# Antibody Fv mutants against an Oscillibacter RelE/ParE toxin

Target, a type II toxin-antitoxin system RelE/ParE family toxin from Oscillibacter: MSKYKVVTAHCVHAMLLQHTAFIAGVSTPAAKRFRDEFADVLKRLSENPFQFPPYEDPNLPKDVYRGAFFANWYKAVFSVSDNVVYLDAVIDCRAKSDTFWADK

Starting Fv, numbered sequentially along its heavy (H:) and light (L:) chains, with target residues unprefixed: VH: QVQLQESGPGLVKPSETLSVTCTVSGGSISSSYYYWGWIRQPPGKGLEWIGSIFLGILTYYNPSLKSRVTISVDTSKNQFSLKLSSVTAADTAVYYCAREDPGTIGEYIALDLRPAVHWGQGTLVTVSS VL: DIQMTQSPSTLSASVGDSVTITCRASQSISNYLAWYQQKPGKAPKLLIYKASTLQSGVPSRFSGSGSGTEFTLTISSLQPDDFATYYCQQLYTNSLTFGQGTKLEIK

This is the structural model for those sequences.
Amino acid sequence: MSKYKVVTAHCVHAMLLQHTAFIAGVSTPAAKRFRDEFADVLKRLSENPFQFPPYEDPNLPKDVYRGAFFANWYKAVFSVSDNVVYLDAVIDCRAKSDTFWADK
Amino acid sequence: QVQLQESGPGLVKPSETLSVTCTVSGGSISSSYYYWGWIRQPPGKGLEWIGSIFLGILTYYNPSLKSRVTISVDTSKNQFSLKLSSVTAADTAVYYCAREDPGTIGEYIALDLRPAVHWGQGTLVTVSS
Amino acid sequence: DIQMTQSPSTLSASVGDSVTITCRASQSISNYLAWYQQKPGKAPKLLIYKASTLQSGVPSRFSGSGSGTEFTLTISSLQPDDFATYYCQQLYTNSLTFGQGTKLEIK
Repeated sequence: MSKYKVVTAHCVHAMLLQHTAFIAGVSTPAAKRFRDEFADVLKRLSENPFQFPPYEDPNLPKDVYRGAFFANWYKAVFSVSDNVVYLDAVIDCRAKSDTFWADK
Repeated sequence: QVQLQESGPGLVKPSETLSVTCTVSGGSISSSYYYWGWIRQPPGKGLEWIGSIFLGILTYYNPSLKSRVTISVDTSKNQFSLKLSSVTAADTAVYYCAREDPGTIGEYIALDLRPAVHWGQGTLVTVSS
Repeated sequence: DIQMTQSPSTLSASVGDSVTITCRASQSISNYLAWYQQKPGKAPKLLIYKASTLQSGVPSRFSGSGSGTEFTLTISSLQPDDFATYYCQQLYTNSLTFGQGTKLEIK
């Protein structure tokens, strides 16, 4: 059923913790929605990561990354090599100073 | 070195809720890349995976138990817990907690390749009138 | 769900023998398989993961092989400490399924 293995950068786990804690402090239904939609993104990445559009940023290599938008304001940023999906970040699209590329 | 210890009620009446808690020492549950799982073993029978949780946001349950199972984390006590509702005699088992260590590819962590590396000693819970 | 079937259910052998335990998956699981050893009254112990990678501290007389749907655990030159029950587990999906177990008994 799954055609792709999904792996995550270590920092993605920290990002998920931070986003979930923030959302839970504001709205329990929104925290549930975030979890459910992220789980769906992981499933869709394992089935066909190319359904998601290119993700462009001046600080990133051209034509390498894609982004899966979910939970109203979040984007899962990933690349694909062979049959592996490399999930590098889960960003809050409302945030201005996202420098996850600099640490990578 | 991480150590896990289960504590449970010993005896639970049919139709009630079974509750077991795992206390983790020598490491933190709020670590960003481990899963925390529950496995049970009826007396004289094989192992059955119940479910696993990652930091409160990704939960996976055995489909045969999913309607009755809740796994939760209390990071302030460094504990995670299992609740199994509407129990019957078939739920009599030794309950084990475990840390599941995902595989790695370079600096990347696999979400689904996670053998149970550290186990608690197990606690017997009997369901009887 | 992926079913894991072990054979044989019970195996008798003598100290010094070499034995092989087989695990079959109902669909391909690549090399995403673990083997565990369990002695009576004790928790299982991880022996092998990724089908063939030995866990730290496990004696080299334990070895694993296979991929796809067929996997084997081989124990060469059996020691008294090796008489136990062995379980395989698929790690391919998020529903971590165990085999039913193989009991290795002293002959």

All structures and binding outcomes were computed rather than measured.

## 1. H:Tyr33Leu, H:Tyr60Asn, H:Thr104Glu

H:Tyr33 lay against His10, H:Tyr60 grazed Leu42, and H:Thr104 had no stable contact. This mutant's complex was predicted to be looser than that of the running best, the starting design. H:Leu33 met His13 and Leu16, H:Asn60 made no lasting contact, and H:Glu104 brushed His10. Losing the H:Ser32–His10 hydrogen bond and the H:Phe54–His13 and H:Ile57–Leu16 contacts may have outweighed these gains.

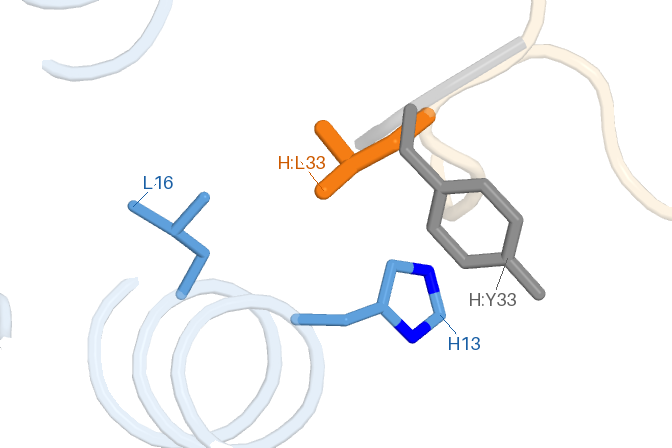
H:Tyr33Leu near His13 and Leu16, with the old side chain gray, the new one orange and target residues blue. Here and below, any dashes link polar atoms that lie close in one sampled model; the text counts only contacts that most of the models share.

## 2. H:Ile57His, H:Leu111Val, L:Tyr32Leu

H:Ile57 touched Leu16, Thr20 and Arg35, H:Leu111 touched Val6 and Leu42, and L:Tyr32 hydrogen-bonded to Lys5. Relative to the running best, the mutant was predicted to bind far worse. It could not be placed reliably. Added polarity, shorter reach and a missing hydroxyl could each have contributed.

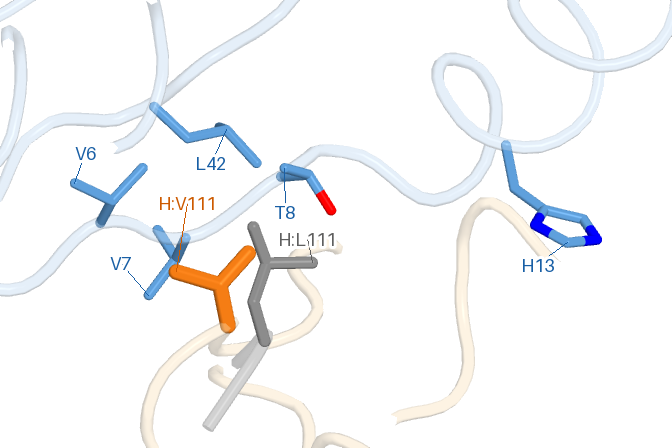
H:Leu111Val with Val6, Thr8 and Leu42.

## 3. H:Leu58Asn, H:Asp112Gly

H:Leu58 rested on Phe38, while H:Asp112 had no steady partner. The computed verdict was a severely impaired binder, with no dependable binding geometry. An amide may have suited Phe38 poorly in this pose, or glycine may have loosened CDR-H3.

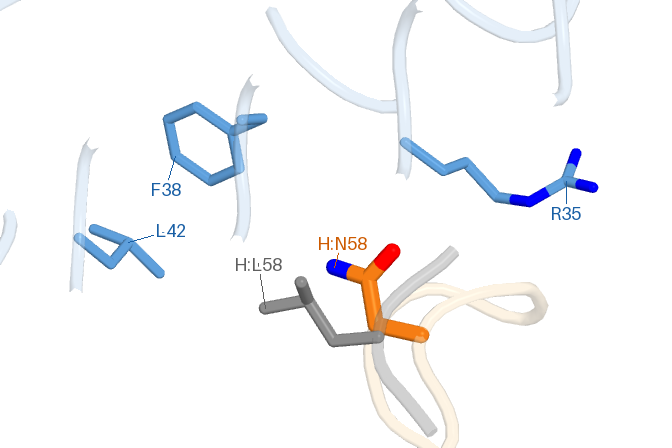
H:Leu58Asn with Arg35, Phe38 and Leu42, overlaid on the earlier pose.

## 4. H:Ile57Phe, H:Tyr60Arg, L:Tyr92Arg

H:Ile57 contacted Leu16, Thr20 and Arg35; H:Tyr60 skimmed Leu42, and L:Tyr92 skimmed Ser2. The mutations greatly weakened predicted binding. The pose was uncertain, so crowding by the ring and repulsion between the arginines and nearby target lysines remained conjectures.

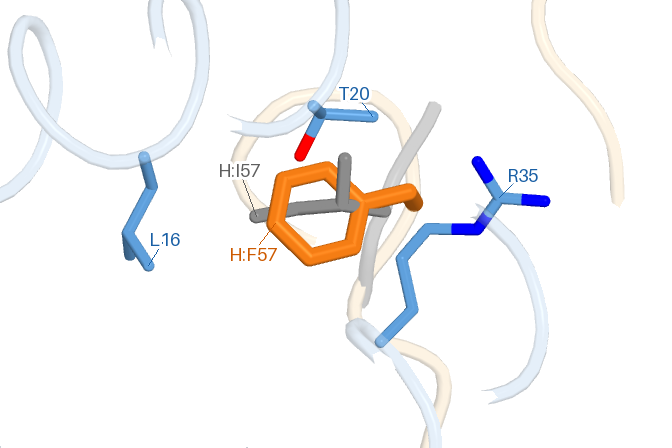
H:Ile57Phe with Leu16, Thr20 and Arg35.

## 5. H:Tyr60Asn, H:Thr104Glu

H:Tyr60 only grazed Leu42, and H:Thr104 lacked a regular partner. In this mutant, the modelled association was weaker than in the running best. H:Asn60 left Leu42, H:Glu104 brushed His10, and H:Leu58 gained Ala39. The H:Ser32–His10 hydrogen bond again disappeared, a possible cause that did not require mutant 1's H:Tyr33Leu.

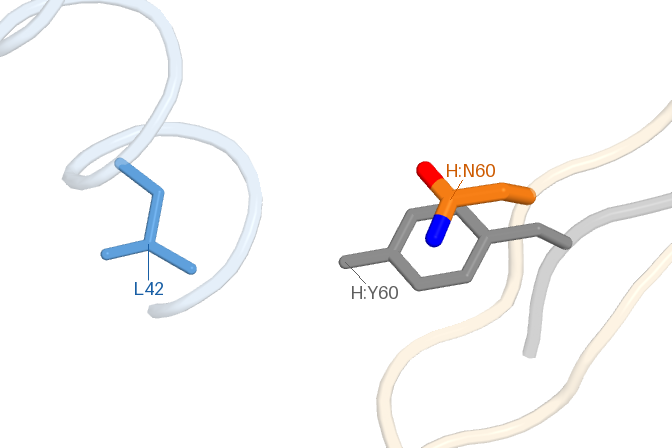
H:Tyr60Asn beside Leu42.

## 6. H:Tyr33Phe, H:Tyr108Asn, H:Leu113Met

H:Tyr33 touched His10, and H:Leu113 made no consistent contact. H:Tyr108 covered Val7, Thr8, Ala9 and Tyr86 and hydrogen-bonded to Asp88. The complex was predicted to be much looser, and no trustworthy pose emerged. Asparagine, too small to span the tyrosine's strand surface, was the likeliest cause, although it was not isolated.

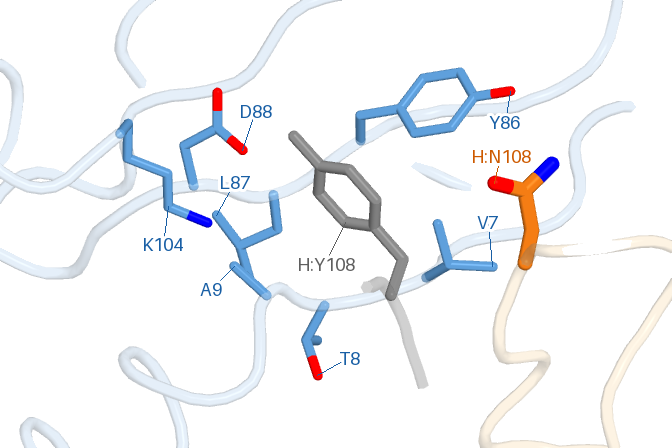
H:Tyr108Asn with Val7, Tyr86 and Asp88, overlaid on the earlier pose.

## 7. H:Ser32Ile, H:Tyr33Trp, H:Leu55Val

H:Ser32 hydrogen-bonded to His10 and, through its backbone, His13. H:Tyr33 touched His10, and H:Leu55 grazed Leu17. The mutant was expected to bind worse than the running best. The pose shifted: H:Ile32 met Leu16 and Arg35, H:Trp33 contacted Val12 and Leu16 and hydrogen-bonded to His13, and H:Val55 reached Arg35 and Ala39. H:Phe54 moved from His13 to Ala39 and Leu42, and H:Ile57 traded Leu16 and Arg35 for Asp36. The new packing apparently did not repay what was surrendered.

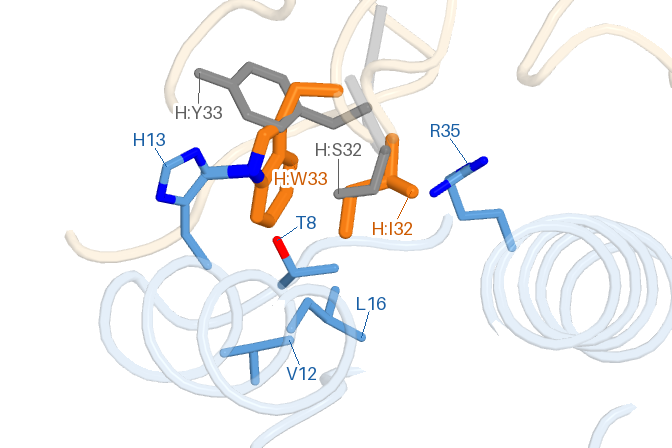
H:Tyr33Trp and H:Ser32Ile with Val12, His13, Leu16 and Arg35.

## 8. H:Ile105Val, H:Glu107Met

H:Ile105 lightly touched Lys5, Val7 and Tyr86, as H:Glu107 did Thr8, Ala9 and His10. The predicted verdict was an impaired binder. H:Met107 and H:Leu111 gained backbone hydrogen bonds with His10 and Val6, respectively, but the shorter H:Val105 lost touch with the target. That loss, and the broken H:Ser32–His10 bond, may have cost more.

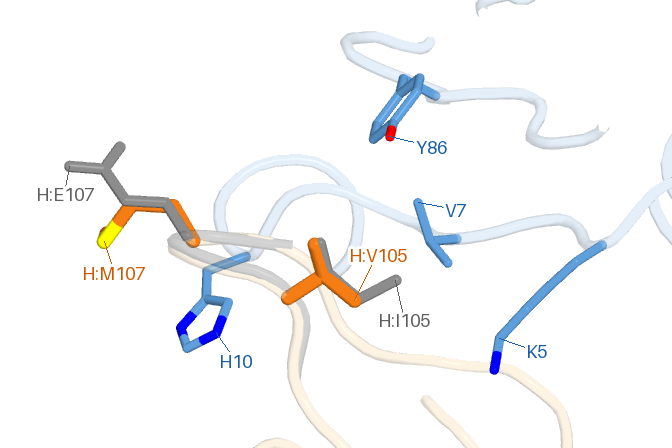
H:Glu107Met and H:Ile105Val with Lys5, Val7, His10 and Tyr86.

## 9. H:Ile57Val, H:Tyr60Met, H:Ile109Phe

H:Ile57 lay against Leu16, Thr20 and Arg35, and H:Tyr60 skimmed Leu42. H:Ile109 paired its backbone with Thr8 and touched His10 and His13. These mutations sharply weakened computed binding. H:Phe109 kept the isoleucine's contacts, but H:Val57 touched only Asp36, H:Met60 had no steady partner, and H:Ser32 and H:Tyr33 lost His10. Both CDR-H1 and CDR-H2 seemed to have loosened their hold.

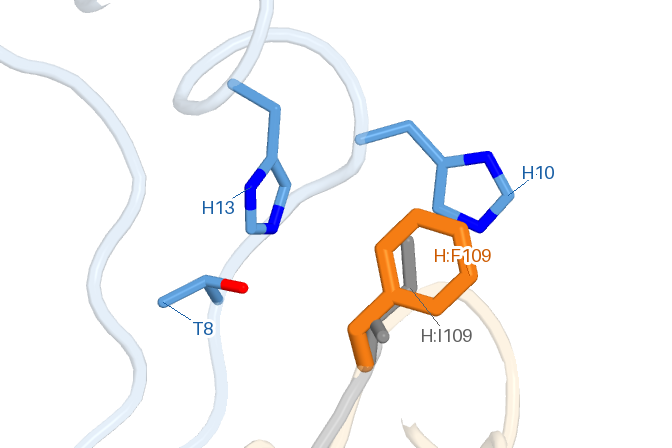
H:Ile109Phe with Thr8, His10 and His13.

## 10. H:Leu55His, H:Leu58Val

H:Leu55 brushed Leu17, and H:Leu58 leaned on Phe38. The predicted association was far weaker than in the running best, and the binder's placement was unresolved. A polar ring and a shorter side chain plausibly covered these nonpolar helix residues less well.

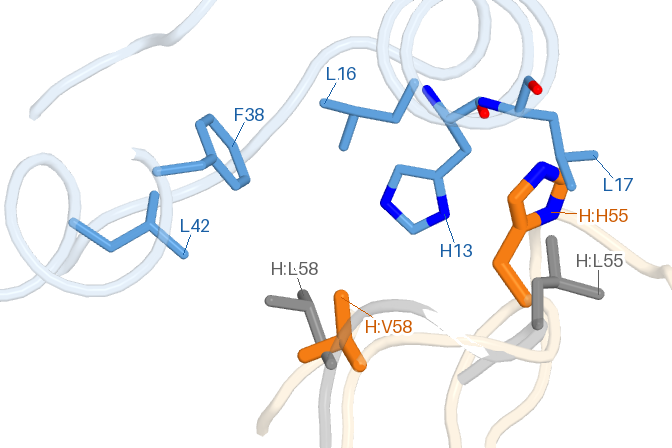
H:Leu55His and H:Leu58Val with Leu17 and Phe38, overlaid on the earlier pose.

## 11. H:Gly56Asn, H:Ile57Gly, H:Tyr108Leu

H:Gly56 grazed Arg35, H:Ile57 touched Leu16, Thr20 and Arg35, and H:Tyr108 covered the strands around Val7 and Tyr86. The complex was expected to be far looser. No credible pose was found. Glycine offered no side chain for packing, and leucine could not hydrogen-bond to Asp88; either might have mattered.

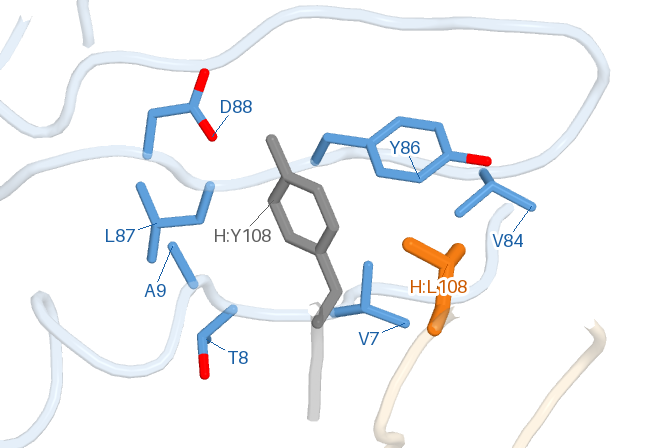
H:Tyr108Leu with Val7, Tyr86 and Asp88, overlaid on the earlier pose.

## 12. H:Ser32Leu, H:Ala110Thr

H:Ser32 hydrogen-bonded to His10 and His13, while H:Ala110 skimmed Val6 and Val7. Relative to the running best, predicted binding was much worse. Without a reliable structure the cause was unclear. The serine hydroxyl may have gone uncompensated, or threonine may have crowded the target strand.

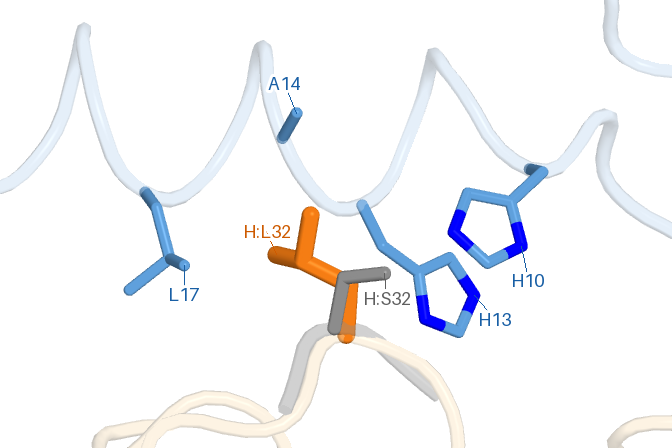
H:Ser32Leu with His10, His13 and Leu17, overlaid on the earlier pose.

## 13. H:Ile105Phe, H:Tyr108Trp

H:Ile105 brushed Lys5, Val7 and Tyr86, beside the surface where H:Tyr108 bonded to Asp88. The modelled verdict was a heavily impaired binder, whose orientation was uncertain. The enlarged side chains may have competed for space, and tryptophan lacked the tyrosine hydroxyl.

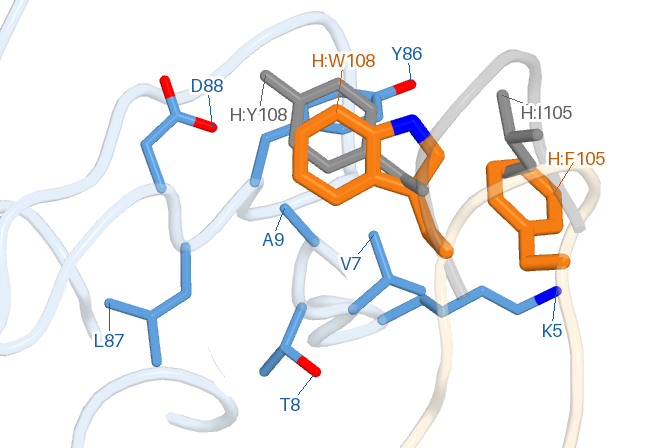
H:Tyr108Trp and H:Ile105Phe with Lys5, Val7, Tyr86 and Asp88.

## 14. H:Ser32Phe, H:Thr104Glu, H:Glu107Gly

H:Ser32 bonded to His10 and His13, H:Thr104 had no stable contact, and H:Glu107 grazed Thr8, Ala9 and His10. The mutations strengthened predicted binding, and all three were carried forward in a new running best. The pose shifted, seating H:Phe32 against Leu16, Phe34, Arg35 and Phe38. H:Glu104 hydrogen-bonded to His10, which H:Gly107 merely brushed. H:Tyr33 moved from His10 to His13, H:Phe54 moved from His13 to Leu42, H:Leu55 gained Ala39, and H:Ile57 left Leu16.

The ring probably filled a hydrophobic patch between the helices while glutamate replaced serine as the partner of His10. H:Thr104Glu had only grazed that histidine in mutants 1 and 5, so its bond appeared to depend on the accompanying changes.

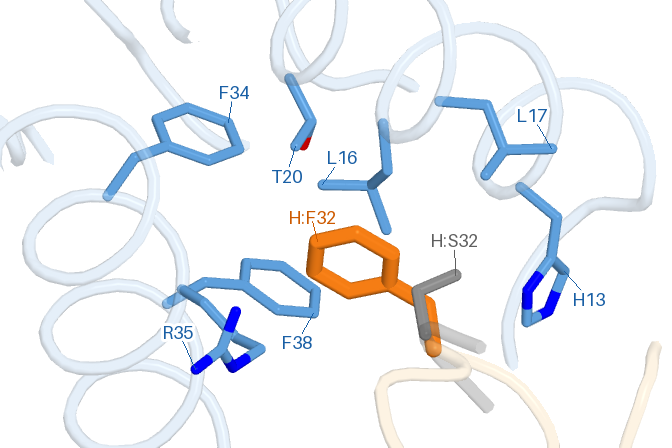
H:Ser32Phe with Leu16, Phe34, Arg35 and Phe38.

## 15. H:Tyr33Leu, H:Leu58Asn

In the running best, H:Tyr33 touched His13, and H:Leu58 touched Ala39 and Lys43. The modelled association was stronger in this mutant, and both mutations were retained. H:Leu33 kept His13, H:Asn58 left Lys43 and hydrogen-bonded to the Ala39 backbone, and H:Ser30 gained Arg35. Both mutations had appeared in poorer predicted binders, mutants 1 and 3. The shifted pose may explain the difference, since position 58 now faced a backbone group suited to an amide rather than the Phe38 ring.

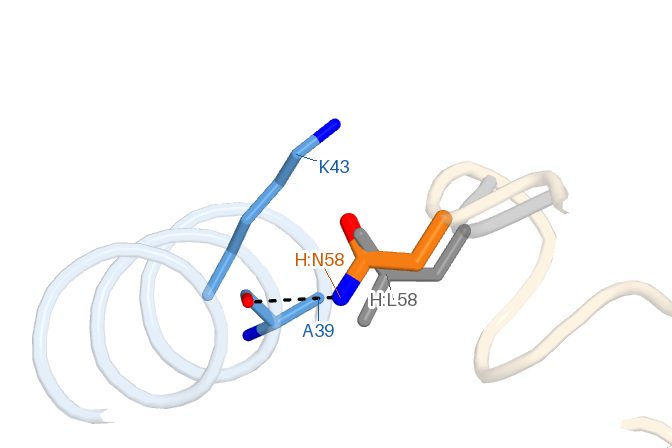
H:Leu58Asn with Ala39 and Lys43.

## Final design and target preferences

Mutant 15 was the overall best, with a confidently modelled interface and far better predicted binding than the start. It carried H:Ser32Phe, H:Tyr33Leu, H:Leu58Asn, H:Thr104Glu and H:Glu107Gly.

Final sequence: VH: QVQLQESGPGLVKPSETLSVTCTVSGGSISSFLYYWGWIRQPPGKGLEWIGSIFLGINTYYNPSLKSRVTISVDTSKNQFSLKLSSVTAADTAVYYCAREDPGEIGGYIALDLRPAVHWGQGTLVTVSS VL: DIQMTQSPSTLSASVGDSVTITCRASQSISNYLAWYQQKPGKAPKLLIYKASTLQSGVPSRFSGSGSGTEFTLTISSLQPDDFATYYCQQLYTNSLTFGQGTKLEIK

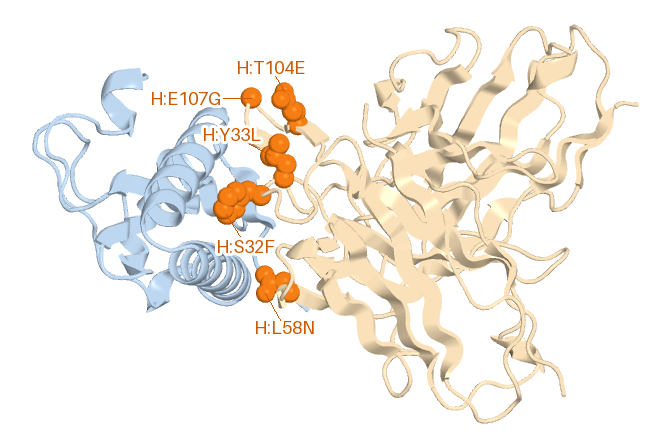
The final complex, with the target pale blue, the binder pale orange and side chains differing from the start as orange spheres.

Along the target's strands, the predictions favored H:Tyr108, with its ring over Val7 to Ala9 and Tyr86 and its hydroxyl at Asp88. H:Ile109 supplied backbone pairing with Thr8, and L:Tyr32 and L:Tyr92 held Lys5.

On the helices, they favored an aromatic H:Phe32 against Leu16, Phe34 and Phe38, with nonpolar H:Leu33 at His13, H:Leu55 at Ala39, and H:Phe54 and H:Leu111 at Leu42. The favored polar partners were a carboxylate, H:Glu104, for His10 and an amide, H:Asn58, for the Ala39 backbone.

The predictions disfavored leaving His10 without a side-chain hydrogen bond, and every mutant replacing H:Tyr108 or H:Ile57 fared far worse. Because mutations always came in groups, these preferences were inferences, and those at H:33, H:58 and H:104 appeared to hold only in the shifted pose.